A binder for this site on the FAD assembly factor SdhE from Rhodospirillales had to cover nonpolar patches on helices while accommodating the charged side chains and exposed backbone around them. Burying the former is generally favorable, whereas burying the latter without hydrogen-bond partners is costly. All structures and binding effects described here were model predictions, and experiments might show otherwise.

Target sequence: MAESLDIRRKRLKLLSHQRGMLETSLLLRAFAERFLPDLNADGLDRYEAVVDALDNDLMDWIVGKTPPPAHIDPGIIEIIKNIRNET

Starting nanobody (VHH) sequence: QVKLEESGGGLVQAGGSLRLSCAASGSSLSLFDVGWFRQAPGKEREFVADIRKGDDSTYYADSVKGRFTIYRDNYKNTVYLQMNSLKPEDTAVYYCNARNELFSGPYWGQGTQVTVSS

Backbone model:
């Protein structure tokens, strides 16, 4: 993989805006602004898995209706929950 | 950028108490394992105490057990080290440190001096 971390962060920031649901769009946009600059490569991998998820699944994990599956890092979900709780 | 600032150090007589603060900006400390380390002149930096993210489990070096207490106040975005029954051997610069495996860190503060006179 030759994509630089800076290019990767820009790509994930753009994808964070491309949500069909208003609440997930607001949450992932806030995540991207606050945390993408400080995530390491593993953190970016784990965030990308969340960006790839369907909005309904993502909201179910955030509100606690269902636990995230094994490929979705609970640490990323916890950060998103913290963002939600601040509003 | 996560930024840490220690405070609360100073000069105290043996048997006295101090409370150190590690205040954060740029992120919530609730997302991090946070620890205190210390370095005396001519010695290597050594572990003092740690509080883990999630369940707030605490861990202490044997030399401070029963005398020091680490705790977290998420409302103030600060981790504290309460130091009681201080000894001259506790004299050191104390540093706080924050870690999360998803982040570029670890993040370190600048340190605060603690001097315990006999």
């Amino acid at each position: 993989m030759a994509e630089s971390l800076d290019i990767r962060r820009k790509r994930l920031k753009l994808l964070s805006h491309q949500r069909g649901m208003l609440e997930t769009s607001l949450l992932l946009r806030a995540f991207a602004e606050r945390f993408l600059p400080d995530l390491n490569a593993d953190g970016l991998d784990r965030y990308e898995a969340v960006v790839d998820a369907l909005d309904n699944d993502l909201m179910d994990w955030i509100v606690g209706k269902t636990p995230p599956p094994a490929h979705i890092d609970p640490g990323i979900i916890e950060i998103i929950k913290n963002i939600r709780n601040e509003t | 950028q996560v930024k840490l600032e220690e405070s609360g150090g100073g000069l105290v007589q043996a048997g006295g108490s101090l409370r150190l603060s590690c205040a954060a900006s740029g992120s919530s400390l609730s997302l991090f394992d946070v620890g205190w380390f210390r370095q005396a002149p001519g010695k290597e930096r050594e572990f003092v105490a740690d509080i883990r993210k999630g369940d707030d489990s605490t861990y202490y070096a044997d030399s401070v057990k029963g005398r020091f207490t680490i705790y977290r106040d998420n409302y103030k975005n600060t981790v504290y080290l309460q130091m009681n029954s201080l000894k001259p051997e506790d004299t050191a610069v104390y540093y706080c440190n924050a870690r999360n495996e998803l982040f570029s860190g670890p993040y370190w503060g600048q340190g605060t001096q603690v001097t315990v006179s006999s």

Numbering ran sequentially along each chain, without an antibody numbering scheme. Each trial was compared with the reference, the best design up to that point.

## Trial 1: L102V

Binder L102, in CDR3, formed a backbone hydrogen bond with target N40 and packed against G43, R46, G75 and I76. Following L102V, predicted binding was reduced. Valine kept the backbone bond and met target L39 but lost G75, suggesting that it was too short to fill the same space.

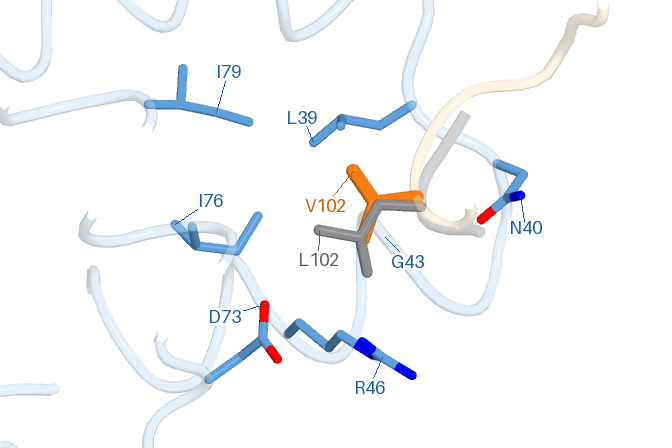
L102V near target L39, N40, G43, R46 and I76, with the old side chain gray, the new one orange and target residues blue. In every panel, a dashed line is a polar contact in that particular model; some don't hold up in repeat predictions, and the text doesn't count them.

## Trial 2: L102I

L102I replaced the same leucine, lying between target R46 and I76, with its isomer. Modelled binding strength seemed lower than for the reference. Isoleucine touched target L39 but neither G75 nor I76, and binder L31 left target F35. Like valine, isoleucine branches next to the backbone, a shape that probably fitted less well.

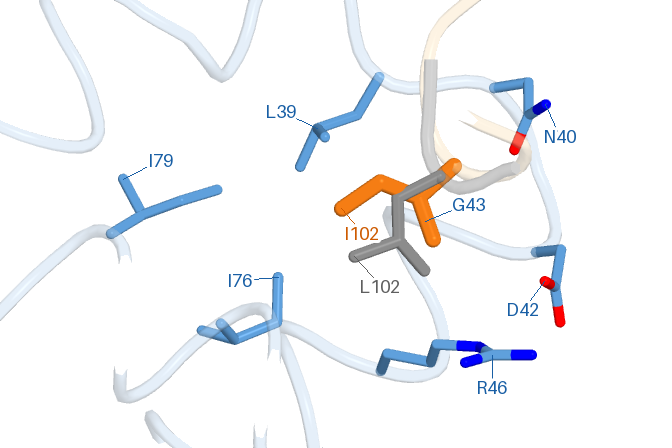
L102I near target L39, N40, G43, R46 and I76.

## Trial 3: L102H

L102H put a polar ring in place of the leucine that reached target G75 and I76. With this mutation, the binder was expected to bind less avidly. Histidine formed hydrogen bonds with target D42 and D73 but gave up G75 and I76. Exposed polar bonds, which compete with water, apparently did not make up for leucine's packing.

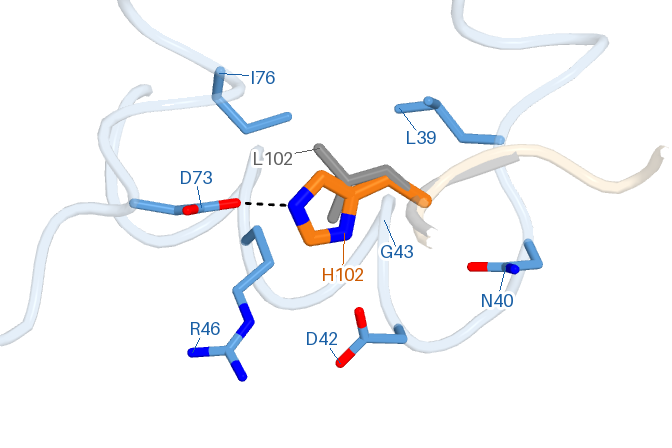
L102H near target N40, D42, R46 and D73.

## Trial 4: S27I

Binder S27, in CDR1, only grazed target F35. The takeaway for S27I was a large improvement in predicted binding, and the variant became the reference. Isoleucine packed against target F35 and I79, plausibly shielding a nonpolar patch that serine had left open. Binder G26 gained a backbone hydrogen bond to target R34, while binder L31 shifted from F35 to E78 and L102 from G75 to D42.

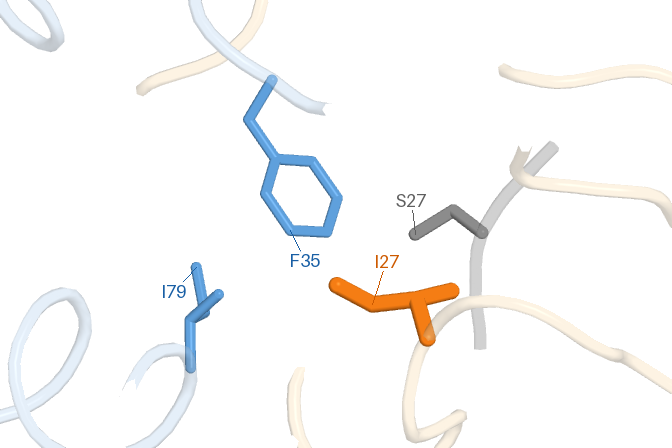
S27I near target F35 and I79.

## Trial 5: E101P

Binder E101, in CDR3, contacted the target only through a backbone hydrogen bond to N40. Following E101P, computed binding was sharply reduced. That bond survived, but binder Y107 lost its hold on target D38. Proline restricts the backbone and, in this sequence context, may have displaced the rest of the loop.

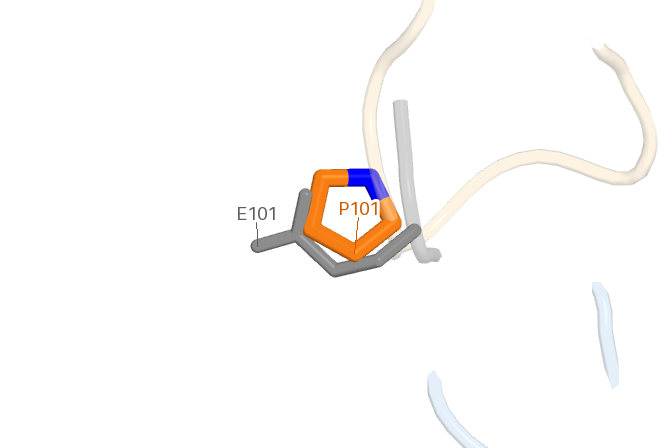
E101P, with no target residue close enough to be drawn.

## Trial 6: Y107G

Y107G removed a CDR3 side chain that both packed against and hydrogen-bonded to target D38. Predicted binding strength was far lower than for the reference. Glycine made no lasting contact, and binder G26, L31 and L102 lost target R34, E78 and D42, respectively. The tyrosine therefore probably helped to orient the whole binder.

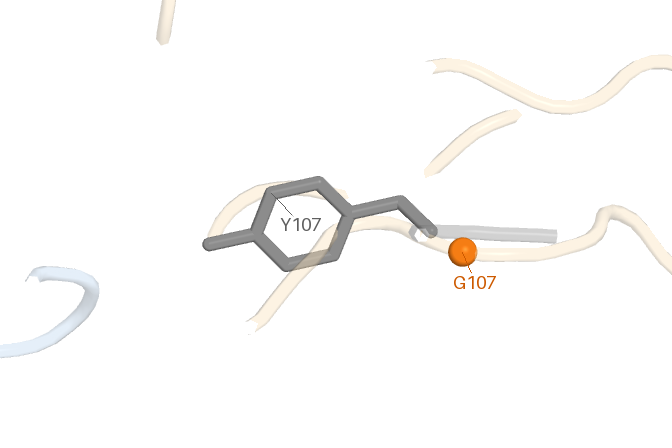
Y107G, with the old binder superposed on the new pose and no target residue close enough to be drawn.

## Trial 7: L31V

Binder L31, in CDR1, rested on target E78 and I79. With L31V, the binder was predicted to bind much less avidly. Valine retained only I79, while binder G26 lost its bond to target R34 and Y107 its packing on D38. In this background, the shorter side chain may have let the binder settle differently.

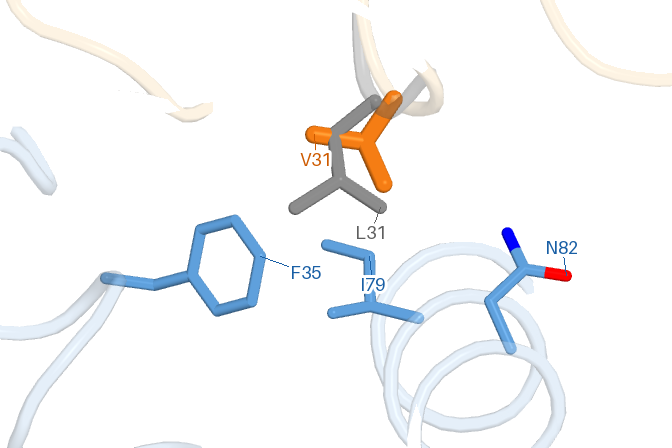
L31V near target F35, I79 and N82, with the old binder superposed on the new pose.

## Trial 8: S104G

Binder S104, in CDR3, hydrogen-bonded to the backbone of target D38 and L39. For S104G, modelled binding deteriorated greatly. Glycine kept the backbone bond with D38 but not the bond to L39, and binder Y107 disengaged from D38. Loss of the hydroxyl and added flexibility could both have loosened the loop.

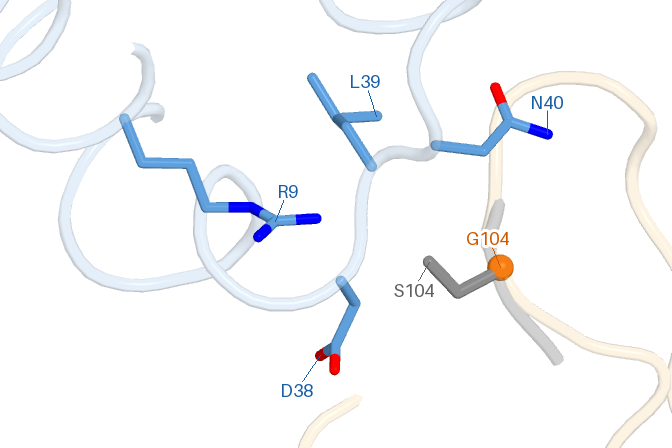
S104G near target D38, L39 and N40.

## Trial 9: S28P

Binder S28, in CDR1, lay in marginal contact with target N82. Following S28P, predicted binding was enhanced, and this mutation joined S27I in the reference. Proline packed against target I79 and N82, and binder framework residue V2 met R34. The ring probably extended the nonpolar cover while stiffening CDR1.

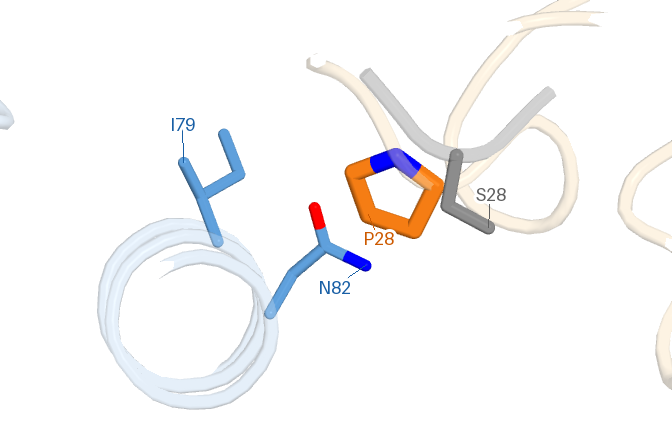
S28P near target I79 and N82.

## Trial 10: E101I and F103W

E101I and F103W were introduced together in CDR3. Both original residues made backbone hydrogen bonds to target N40, and F103 also packed against F35, D38 and L39. Computed binding strength appeared far lower than for the reference. Tryptophan added target I79, but binder V2 and G26 lost R34, and P28 lost N82. The larger ring may have pushed CDR1 aside, although neither mutation was tested alone.

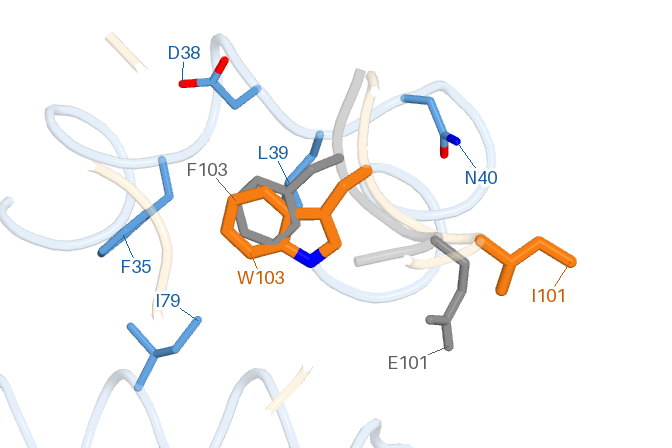
F103W and E101I near target F35, D38, L39, N40 and I79.

## Trial 11: E101S

E101S removed the charge from a binder residue that met target N40 only through its backbone. With serine there, the binder was expected to bind about as before, and the reference was retained. The backbone bond persisted, suggesting that the glutamate side chain contributed little.

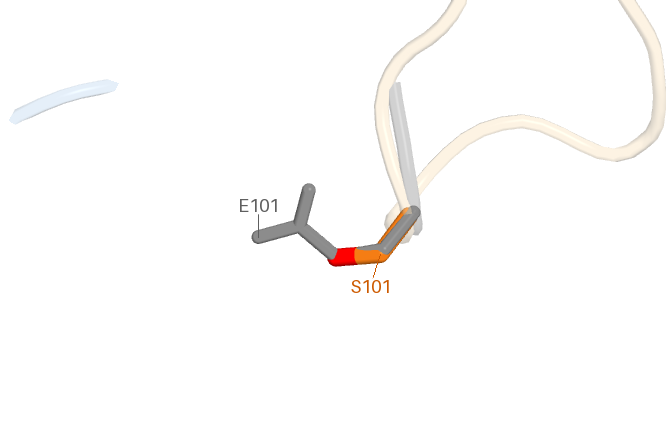
E101S, with no target residue close enough to be drawn.

## Trial 12: P28R and E101R

P28R replaced the proline resting on target I79 and N82, and E101R reversed the charge of the residue bonded to N40. For this pair, predicted binding deteriorated markedly. Binder R101 formed salt bridges with target D42 and D73 but lay near the like charge of R46, while binder R28 merely brushed R34, N82 and E86. Lost packing or repulsion may have outweighed the salt bridges, but the mutations were not separated.

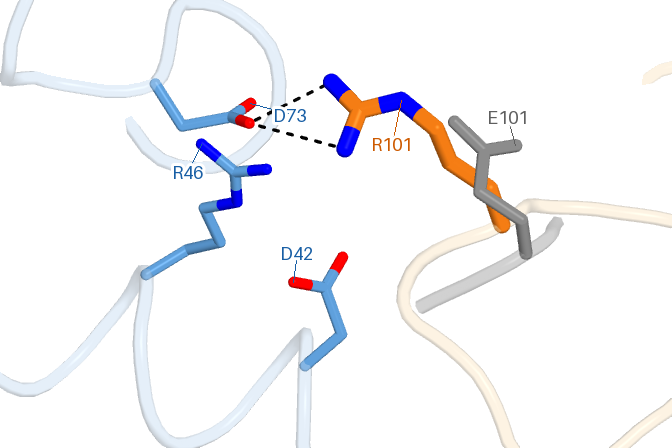
E101R near target D42, R46 and D73.

## Trial 13: P28I and S104G

P28I altered the CDR1 contact with target I79 and N82, and S104G altered the CDR3 residue paired with the backbone of D38. Following these mutations, modelled binding was greatly reduced. The complex could not be placed reliably, so no contacts could be interpreted. S104G had already been unfavorable alone, leaving the effect of P28I unknown.

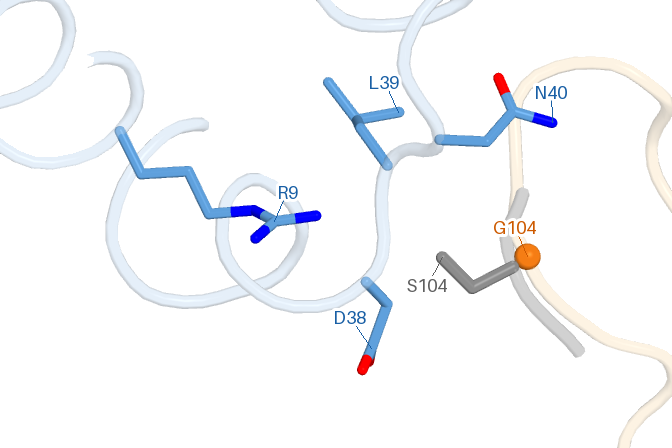
S104G near target D38, L39 and N40.

## Trial 14: Y107N

Y107N exchanged the binder tyrosine lying against target D38 for a smaller polar residue. Predicted binding strength fell far below that of the reference. Asparagine made no persistent contact, and binder V2 and P28 lost target R34 and I79, respectively. Together with Y107G, this suggested that the position needed tyrosine's reach and ring surface.

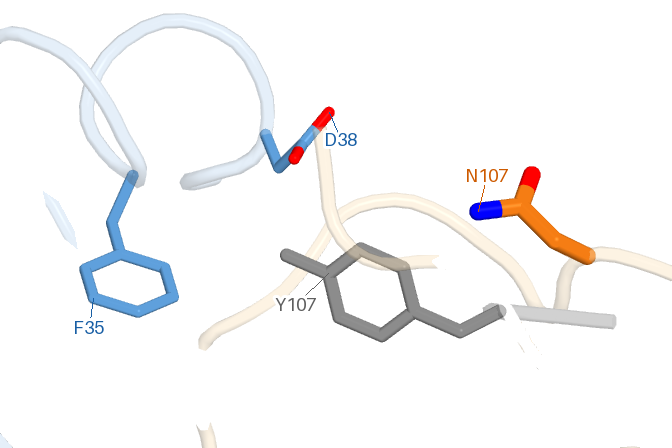
Y107N near target F35 and D38.

## Trial 15: K53S

Binder K53, in CDR2, had no stable contact with the target. With K53S, the binder was expected to bind much as before, and the mutation was not carried forward. Serine also made no contact, consistent with a position outside the interface.

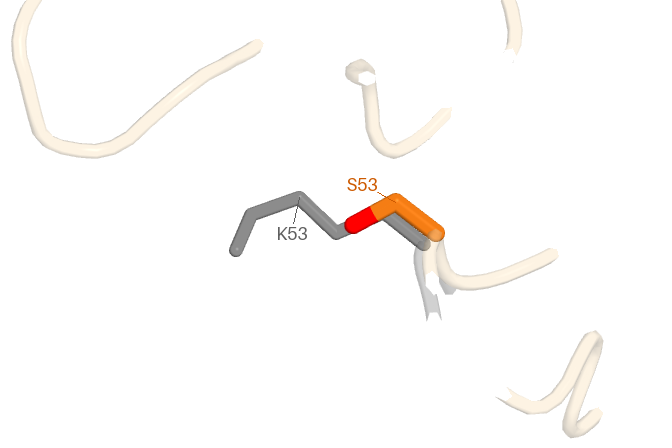
K53S, with no target residue close enough to be drawn.

## Trial 16: E101T and F103H

E101T and F103H changed CDR3 residues whose backbones bonded to target N40, the phenylalanine also covering F35, D38 and L39. The takeaway was a large deterioration in computed binding. No dependable binding geometry emerged. A polar ring against nonpolar F35 and L39 was a plausible cause, but a contribution from E101T could not be excluded.

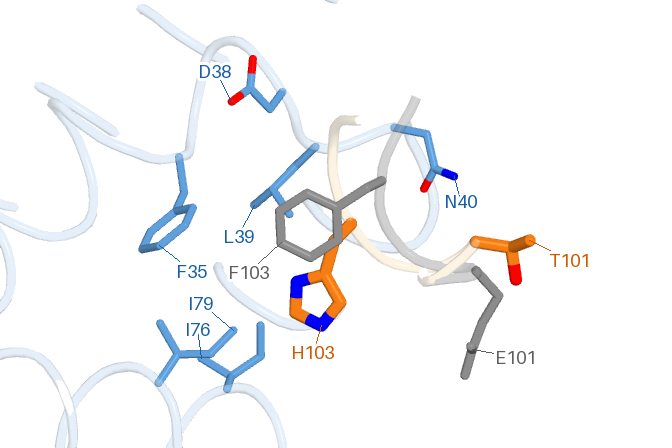
F103H and E101T near target F35, D38, L39 and N40, with the variant superposed on the earlier design's pose.

## Trial 17: F103Y

F103Y added a hydroxyl to the binder ring lying against target F35, D38 and L39. Following this mutation, predicted binding was strongly reduced. The model again gave no reliable arrangement, so contacts offered no explanation. The site may have lacked either room or a hydrogen-bond partner for the hydroxyl.

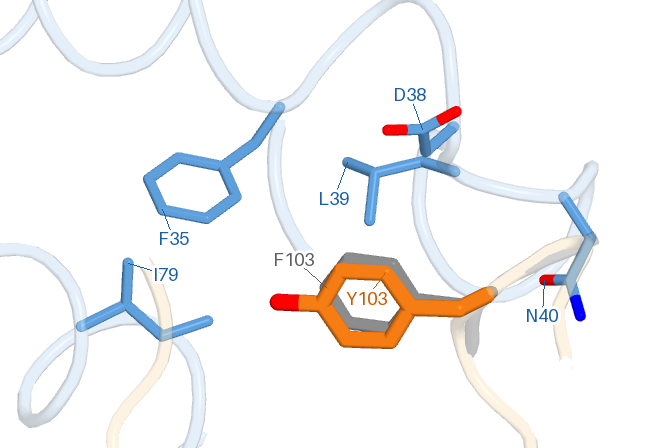
F103Y near target F35, D38, L39, N40 and I79.

## Trial 18: L31V and E101P

L31V and E101P were combined in the reference carrying S27I and S28P, where binder L31 touched target G75, E78 and I79, and E101 bonded to N40. Modelled binding strength was higher than for the reference, and both mutations were kept. The new residues preserved those contacts, and binder L102 regained target I76. Each mutation alone had been strongly unfavorable before S28P was introduced. The reversal could have reflected P28 or an interplay between the pair, and the contacts did not settle which.

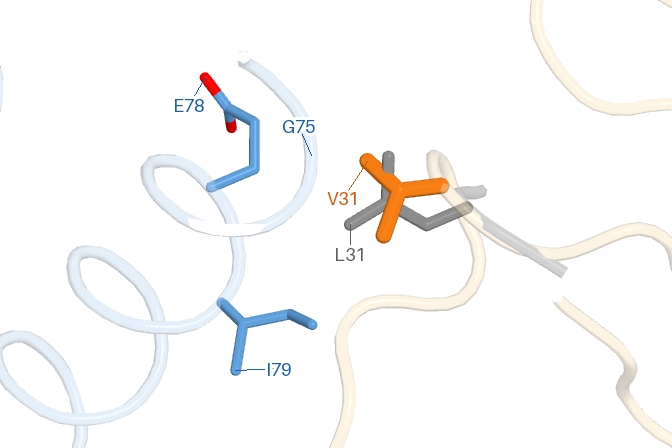
L31V near target G75, E78 and I79.

## The resulting design and the target's preferences

The best design overall carried S27I, S28P, L31V and E101P. It was predicted to bind far better than the starting nanobody, and its interface was modelled with confidence.

Final sequence: QVKLEESGGGLVQAGGSLRLSCAASGIPLSVFDVGWFRQAPGKEREFVADIRKGDDSTYYADSVKGRFTIYRDNYKNTVYLQMNSLKPEDTAVYYCNARNPLFSGPYWGQGTQVTVSS

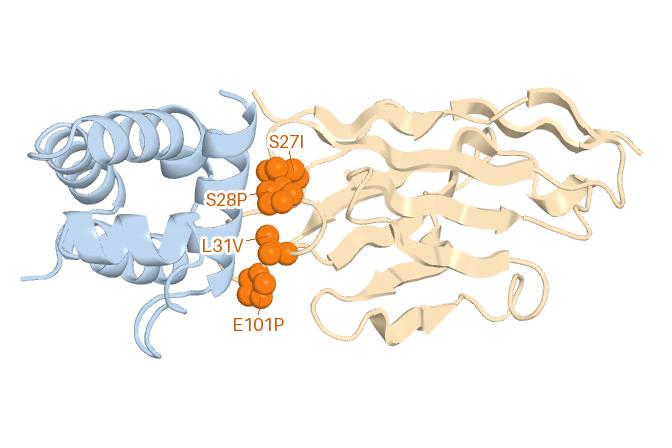
The whole final complex, with the target pale blue, the binder pale orange and side chains that differ from the start as orange spheres.

The predictions favored nonpolar CDR1 side chains over the target's helices: isoleucine at binder position 27 against F35, proline at 28 against I79 and N82, and an aliphatic residue at 31 against G75, E78 and I79. Binder V2 and the backbone of G26 engaged target R34 alongside them.

In CDR3, they favored backbone hydrogen bonds from binder positions 101 to 104 to target N40 and D38. The preferred side chains were leucine at 102 between target R46 and I76, phenylalanine at 103 against F35 and L39, serine at 104, and tyrosine at 107 against D38. Binder position 101 tolerated serine, and position 53 appeared unimportant.

The predictions disfavored β-branched residues or histidine at 102, glycine at 104, small residues at 107, and every variant with a larger or more polar ring at 103. Variants that gained polar contacts with target D42 and D73 while giving up nonpolar packing also fared worse. V31 and P101 were favored only as a pair in the presence of P28, so neither could be assumed to help in another background.